Tuning an antibody against a DUF6455 protein

The target is a DUF6455 domain-containing protein from Rhodobacterales: MKPLGDPNEHYWRVQRMAKAVGSDLAAAQTEGRLSDQDWADMVTRCRGCSVTCACSDWLDRAEMDGRTRDSAIPGCENKLVFPKL

The starting antibody Fv, numbered sequentially along each chain: VH: EVQLVESGGGLVQPGGSLRLSCEASEITFDDYFLNWVRQAPGKGLEWVSIIDSFGFTNYADSVKGRFTISRDNSKNTMYLQMNSLRAEDTAVYYCARFDYDDYPVFWGQGTLVTVSS VL: QSVLTQPPSVSAAPGQKVTISCSGSSSISGFLSVSWYQQLPGTAPKLLIYDDNKRPSGIPDRFSGSKSGTSATLGITGLQTGDEADYYCGTIELFPPGAVFGGGTKLTVL

Predicted starting complex, target first:
């Protein structure tokens, strides 16, 4: 099994992806829709990602153009989570 | 020079409230964790609360439900709203930036909160 | 909550070497990154070591850090009377986010 990615890198990657797809994690946390366990699970899934280079490039482009994306990149382990929040 | 300056400490009775502020200079708040850390007289450091640049927060169990951390990026300032204060909340409160990826870590000089009848 | 354990005090003579340990509980699997802080009497804490073994600008090389498993060590060589202070280890957790500090070690230079 390949080792999990760096925890700090993936903490911010999940936050960046959420912003890019218009999912407000801070609001979800405050309103009780995102528990501490849900958060830990999201970051752990991201740490298992196999597409980190493509993800980084995709996020850079989304942040440059400011356009909200309809969904996370293909291969994002949290792709199905963001719409449910 | 990067500086974090706390204010808002003082003497308050049990059950009272205070709001602490921490203003930063020469850094942006973007992309950083900001923290409150306290130190009771003669005791060690105790982490109190954290806020990330996206507004995500967490609190020590001892203050959950009583304290609220917030930030105002337009003023380069972080806040701690402390309600229902108790004697055990008496401490010097430090503003601190803890960020693994962005060396170094910075501390303010602290502001004293005394909760006493 | 995770716990970091430090000895409450250590002492040594000027010019000597001292080490200060920081042990995580078994529940802190593989510490993310350990920092060390110096707190001189009446002052705010100051960063000495970050990312286990790195020194920020202005910290002399007689301060060193290391980590093995769930244990970390601060080493101070060439002790000076001005090194008399409290020393804390700390780490950042991310799930959920927060900081954890050791209980502190008082260094006396005799």
């Amino acid at each position: 099994m390949k080792p999990l990615g760096d925890p700090n890198e993936h903490y911010w990657r999940v936050q960046r992806m959420a912003k890019a797809v218009g999912s407000d994690l801070a609001a979800a946390q405050t309103e009780g829709r995102l528990s501490d366990q849900d958060w830990a699970d999201m970051v752990t899934r991201c740490r298992g990602c196999s597409v980190t280079c493509a993800c980084s490039d995709w996020l850079d482009r989304a942040e440059m153009d400011g356009r909200t994306r309809d969904s996370a990149i293909p291969g994002c382990e949290n792709k199905l989570v963001f719409p449910k929040l | 020079e990067v500086q974090l300056v706390e204010s808002g400490g003082g003497l308050v009775q049990p059950g009272g409230s205070l709001r602490l502020s921490c203003e930063a200079s020469e850094i942006t708040f973007d992309d950083y964790f900001l923290n409150w850390v306290r130190q009771a007289p003669g005791k060690g450091l105790e982490w109190v609360s954290i806020i990330d640049s996206f507004g995500f927060t967490n609190y020590a169990d001892s203050v959950k439900g009583r304290f609220t951390i917030s930030r105002d990026n337009s003023k380069n300032t972080m806040y701690l709203q402390m309600n229902s204060l108790r004697a055990e909340d008496t401490a010097v409160y430090y503003c601190a930036r803890f960020d693994y990826d962005d060396y170094p870590v910075f501390w303010g000089q602290g502001t004293l909160v005394t909760v006493s009848s | 909550q995770s716990v970091l354990t430090q000895p409450p005090s250590v002492s040594a003579a000027p010019g000597q070497k001292v080490t200060i340990s920081c042990s995580g509980s078994s529940s802190i699997s593989g510490f993310l990154s350990v920092s060390w802080y110096q707190q001189l009497p009446g002052t705010a804490p100051k960063l000495l070591i970050y990312d286990d073994n790195k020194r920020p600008s202005g910290i002399p090389d007689r301060f060193s850090g290391s980590k093995s498993g769930t244990s970390a060590t601060l080493g101070i060589t060439g002790l000076q009377t001005g090194d008399e202070a409290d020393y804390y280890c700390g780490t950042i957790e991310l799930f959920p986010p927060g900081a954890v500090f050791g209980g502190g070690t008082k260094l006396t230079v005799l």

Every structure here, and every gain, loss or tie in binding, is a computational estimate rather than a measurement.

Round 1. Heavy-chain F54Q puts glutamine in place of a phenylalanine that rests against target W12, Q15, R16 and K19. The thing to know about this mutation is that it greatly weakens the predicted interaction. The antibody can no longer be placed reliably on the target, perhaps because a flexible amide cannot cover the tryptophan and its long-chained neighbors as a flat ring does. The starting design remains the current lead.

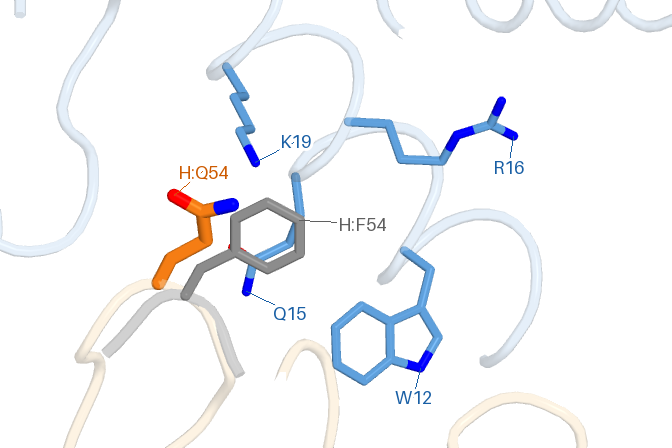
Heavy-chain F54Q, with the old side chain in gray, the new one in orange, and target W12, Q15, R16 and K19 in blue. Here and below, any dashes link polar atoms that lie close in one sampled model; a bond that most other predictions lack is treated as absent in the text.

Round 2. Heavy-chain F56L shrinks a residue touching target L25, Q29, L34 and W39, while heavy-chain F98W enlarges one with no consistent contact. Their effect on modelled binding is detrimental, and both are dropped. L56 reaches only Q29 and W39. Heavy-chain T57 gains a hydrogen bond to target Q29, but light-chain L94 loses its backbone hydrogen bond to target W39. Either mutation could be responsible.

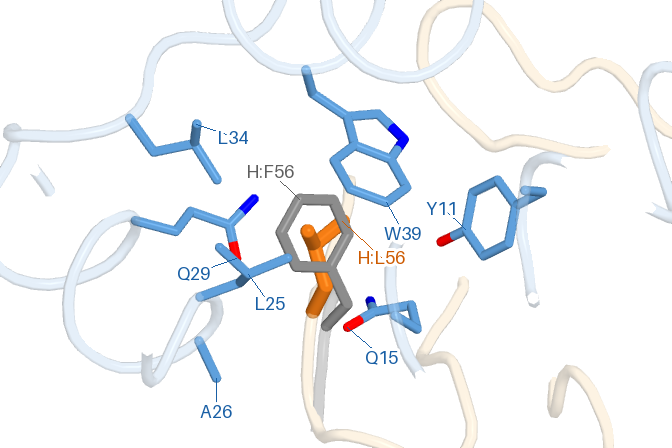
Heavy-chain F56L among target residues including L25, Q29, L34 and W39.

Round 3. Heavy-chain F54R replaces the ring beside target W12, Q15, R16 and K19, and light-chain L94F replaces a leucine nestled against target P7, N8 and Y11. The pair appears to impair predicted binding severely and is discarded. No trustworthy bound arrangement emerges. Arginine may be repelled by R16 and K19, or phenylalanine may crowd the leucine's site.

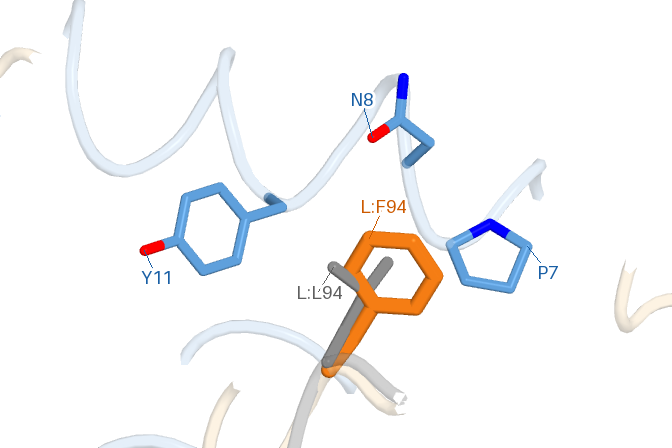
Light-chain L94F, overlaid on the earlier design's pose, with target P7, N8 and Y11.

Round 4. Heavy-chain Y103K changes a tyrosine with no lasting hold on the target, and light-chain L32V shortens a leucine touching target P7. After these mutations, the computed affinity is higher, making this the current lead. Neither new residue makes a stable contact, although heavy-chain D31 now leans on target W12. The contacts do not clearly explain the gain.

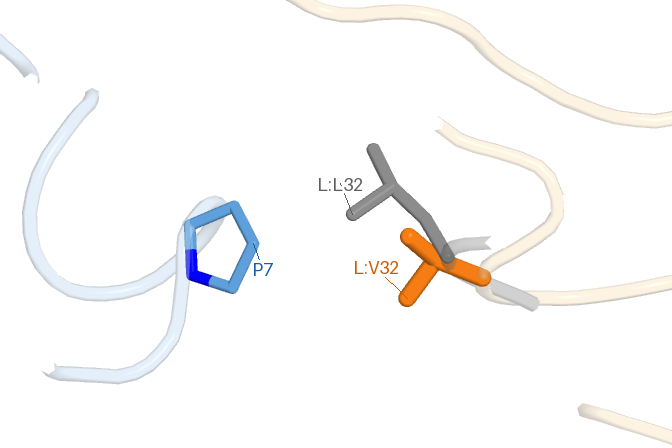
Light-chain L32V with target P7.

Round 5. Heavy-chain D31F swaps that aspartate on target W12 for a ring, and heavy-chain D102T replaces an aspartate with no regular partner. The thing to know here is that the pair strengthens the modelled interaction, so both join the current lead. F31 spans target W12 and R16. An aromatic face suits both tryptophan and arginine's flat, charged tip, which plausibly helps, though D102T may contribute too.

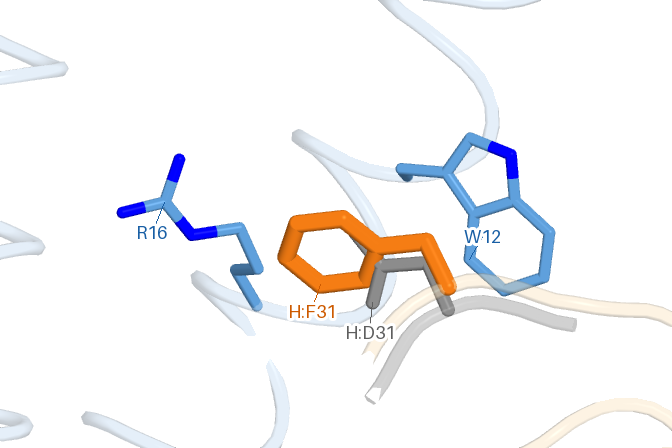
Heavy-chain D31F with target W12 and R16.

Round 6. Heavy-chain F33L removes a ring lying against target Y11 and W12, while heavy-chain D101E lengthens an acid close to the similarly charged target D6. The predicted effect on binding is unfavorable, and neither is kept. L33 holds W12 but loses Y11, E101 has no persistent contact, and light-chain V32 picks up target P7. Lost aromatic packing on Y11 is a likely cost, but it is not tested separately.

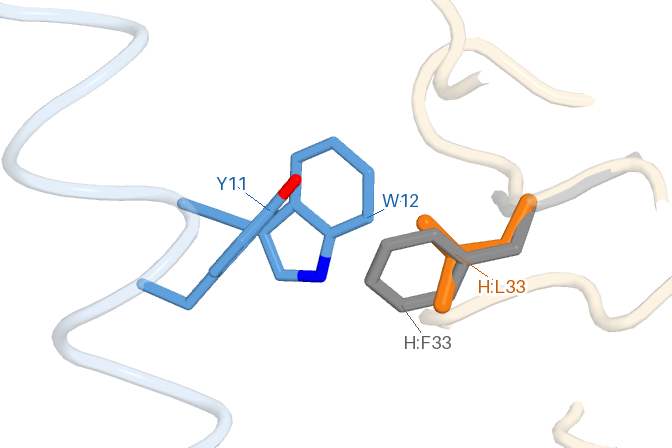
Heavy-chain F33L with target Y11 and W12.

Round 7. Heavy-chain F31D restores aspartate where a ring covers target W12 and R16, and heavy-chain F33Y adds a hydroxyl to the ring on target Y11 and W12. Together they appear to impair computed binding, so the current lead stands. Y33 keeps both partners, whereas D31 lets go of R16. This suggests that a ring serves position 31 better than a charge opposite to the arginine's, although the added hydroxyl could also hurt.

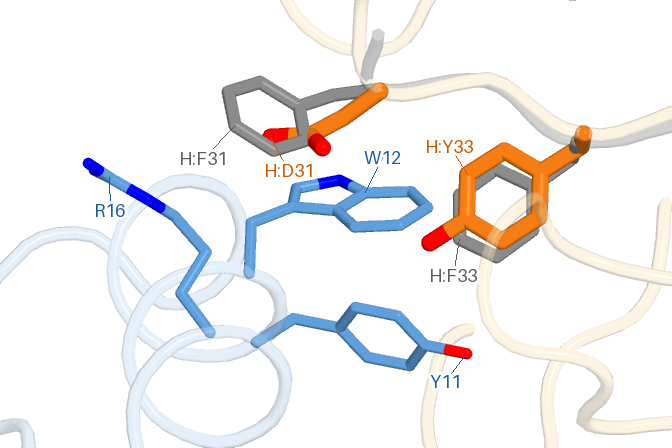
Heavy-chain F33Y and F31D with target Y11, W12 and R16.

Round 8. Heavy-chain F33N and F56Q turn rings into polar amides, the first at target Y11 and W12, the second at target L25, Q29, L34 and W39. After this double mutation, the expected affinity is far lower, and the variant is set aside. Its placement is too uncertain to read contacts from. Stripping hydrophobic surface from both patches at once probably leaves too little to seat the antibody.

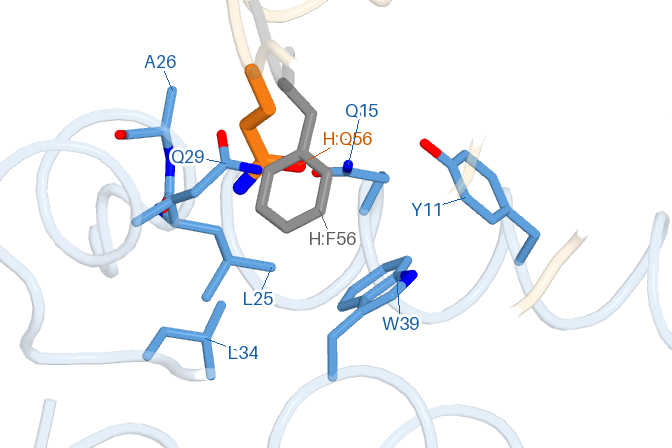
Heavy-chain F56Q, overlaid on the earlier design's pose, with target residues including L25, Q29, L34 and W39.

Round 9. Heavy-chain F54W enlarges the ring that meets target W12, Q15, R16 and K19. The thing to know about F54W is that it sharply weakens the predicted interaction, so phenylalanine stays. The tryptophan touches only W12 and K19, and nearby heavy-chain D52 loses its packing against target Y11. Alongside round 1, this implies that the site needs a particular size and shape as well as nonpolar character.

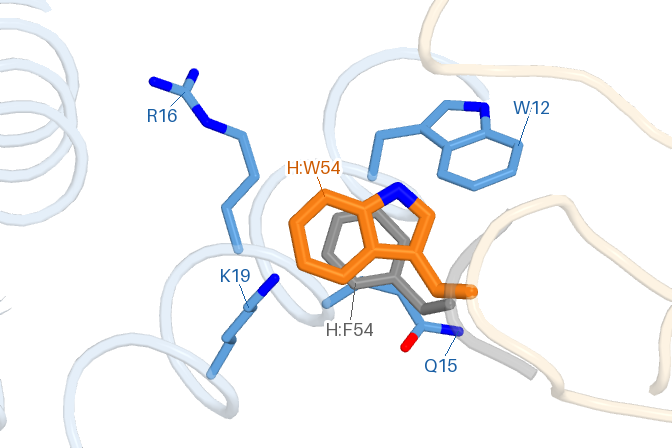
Heavy-chain F54W with target W12, Q15, R16 and K19.

Round 10. Heavy-chain S53R puts arginine where a small serine just grazes target W12. Its effect on computed binding is strongly detrimental, and it is rejected. R53 still only brushes W12, while packing is lost between heavy-chain F31 and target W12, and between heavy-chain D52 and target Y11. The long, charged side chain seems to disturb its neighbors without adding a useful contact.

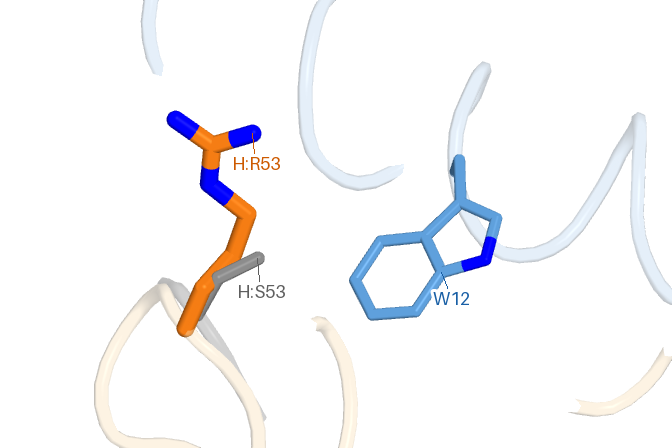
Heavy-chain S53R with target W12.

Round 11. Heavy-chain F56L returns alone, replacing the ring on target L25, Q29, L34 and W39. It appears to have essentially no effect on predicted binding, and the current lead keeps F56. Leucine again touches only Q29 and W39, and heavy-chain F54 slips off target R16. A smaller hydrophobic residue seems sufficient here. That casts suspicion on heavy-chain F98W in round 2, though the surrounding design has since changed.

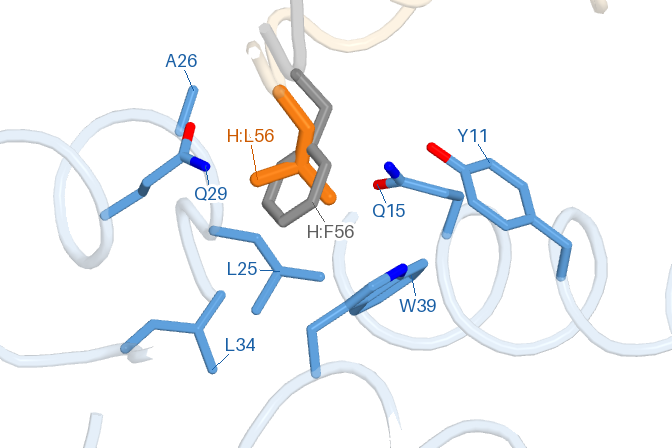
Heavy-chain F56L with target residues including L25, Q29, L34 and W39.

Round 12. Heavy-chain F31R replaces the ring across target W12 and R16, and heavy-chain S53N enlarges the serine at the edge of W12. After these mutations, the modelled affinity is lower, and neither carries forward. R31 keeps W12 but not R16, and N53 remains marginal. Packing also disappears between heavy-chain D52 and target Y11, and between light-chain F95 and target A40. Repulsion from R16 and crowding at position 53 are both plausible causes.

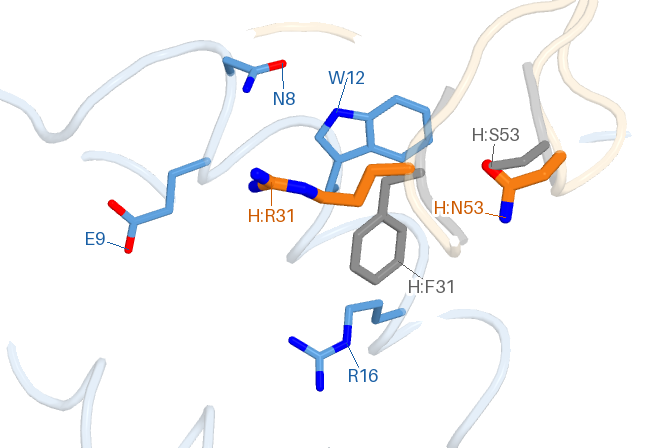
Heavy-chain F31R and S53N with target N8, E9, W12 and R16.

Round 13. Light-chain P97R replaces a proline resting on target Y11. The thing to know about P97R is that it leaves the predicted interaction about as strong as before, so it is not adopted. R97 makes a hydrogen bond to Y11 and a salt bridge with target D36. Heavy-chain F56 adds target A26 and light-chain F95 adds target W39, but light-chain L94 loses its backbone hydrogen bond to W39. That loss, plus the cost of pulling charged groups out of water, may cancel the gains.

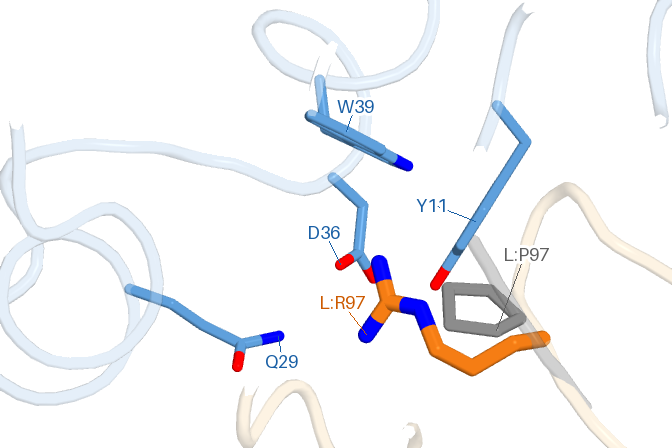
Light-chain P97R with target Y11, Q29, D36 and W39.

Round 14. Light-chain G30D replaces a CDR-L1 glycine that has no sustained contact with the target. The effect on modelled binding is favorable, and this becomes the current lead. D30 has no firm contact either, but its neighbor, light-chain F31, now settles against target D6 and P7 and forms a backbone hydrogen bond to target N8. Aspartate is less flexible than glycine, so it may hold the loop in a shape that presents F31.

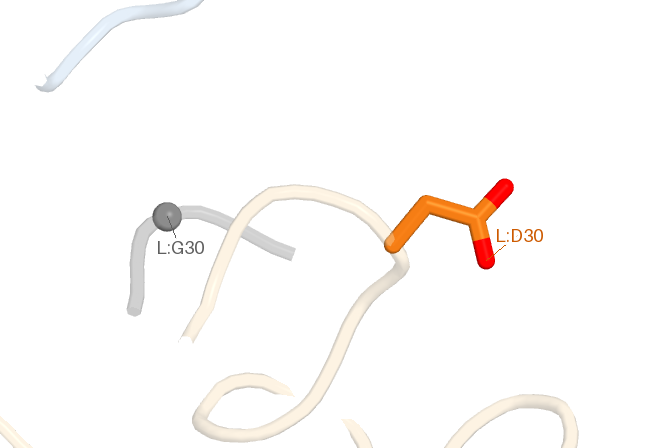
Light-chain G30D, with the old binder overlaid on the new pose and no target residue near enough to draw.

Round 15. Heavy-chain F98W enlarges a ring that does not reliably reach the target, and heavy-chain Y100Q replaces a tyrosine lying against target N8 and W12. The combination appears to impair predicted binding and is dropped. W98 only skims N8, Q100 retains just W12, and light-chain F31 loses its packing on target D6 and its backbone bond to N8. Losing the tyrosine ring, adding tryptophan's bulk, or both may unsettle this corner.

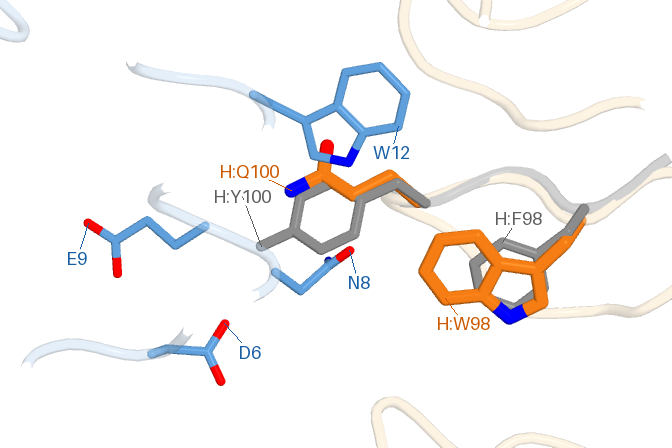
Heavy-chain Y100Q and F98W with target D6, N8, E9 and W12.

The best design overall comes from round 14 and carries heavy-chain D31F, D102T and Y103K with light-chain G30D and L32V. It is predicted to bind far better than the start, through a confidently modelled interface.

Its sequence: VH: EVQLVESGGGLVQPGGSLRLSCEASEITFDFYFLNWVRQAPGKGLEWVSIIDSFGFTNYADSVKGRFTISRDNSKNTMYLQMNSLRAEDTAVYYCARFDYDTKPVFWGQGTLVTVSS VL: QSVLTQPPSVSAAPGQKVTISCSGSSSISDFVSVSWYQQLPGTAPKLLIYDDNKRPSGIPDRFSGSKSGTSATLGITGLQTGDEADYYCGTIELFPPGAVFGGGTKLTVL

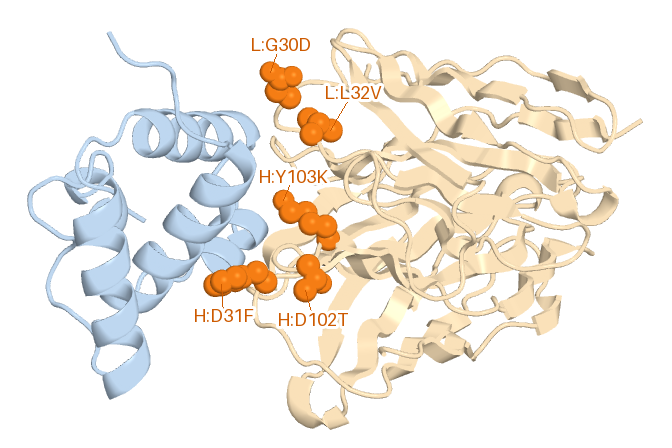
The whole final complex, with the target in pale blue, the binder in pale orange and side chains that differ from the start as orange spheres.

So what does this target want? The predictions favor aromatic side chains around the helix bearing target Y11, W12 and R16, supplied by heavy-chain F31, F33, F54 and Y100. The evidence is cleanest at F54, where both glutamine and tryptophan fare much worse, while the others are tested only in paired mutations. Heavy-chain position 56, against target Q29 and W39, accepts either phenylalanine or leucine.

The favored design also keeps polar anchors, with heavy-chain D52 hydrogen bonding to target Y11 and Q15, and heavy-chain T57 to target Q29. Nonpolar light-chain F31, L94, F95 and P96 cover the surface around target P7 and from D36 to V43. Residues beside these contacts matter too, since aspartate at light-chain position 30 seems to help by positioning its neighbor.

The predictions argue against trading the heavy-chain contact rings for polar or charged residues, and against enlarging heavy-chain S53 or, less certainly, F98. They also give no clear reward for a salt bridge to target D36 from light-chain position 97. What they favor most is well-fitted rings, on loops that keep them against the target.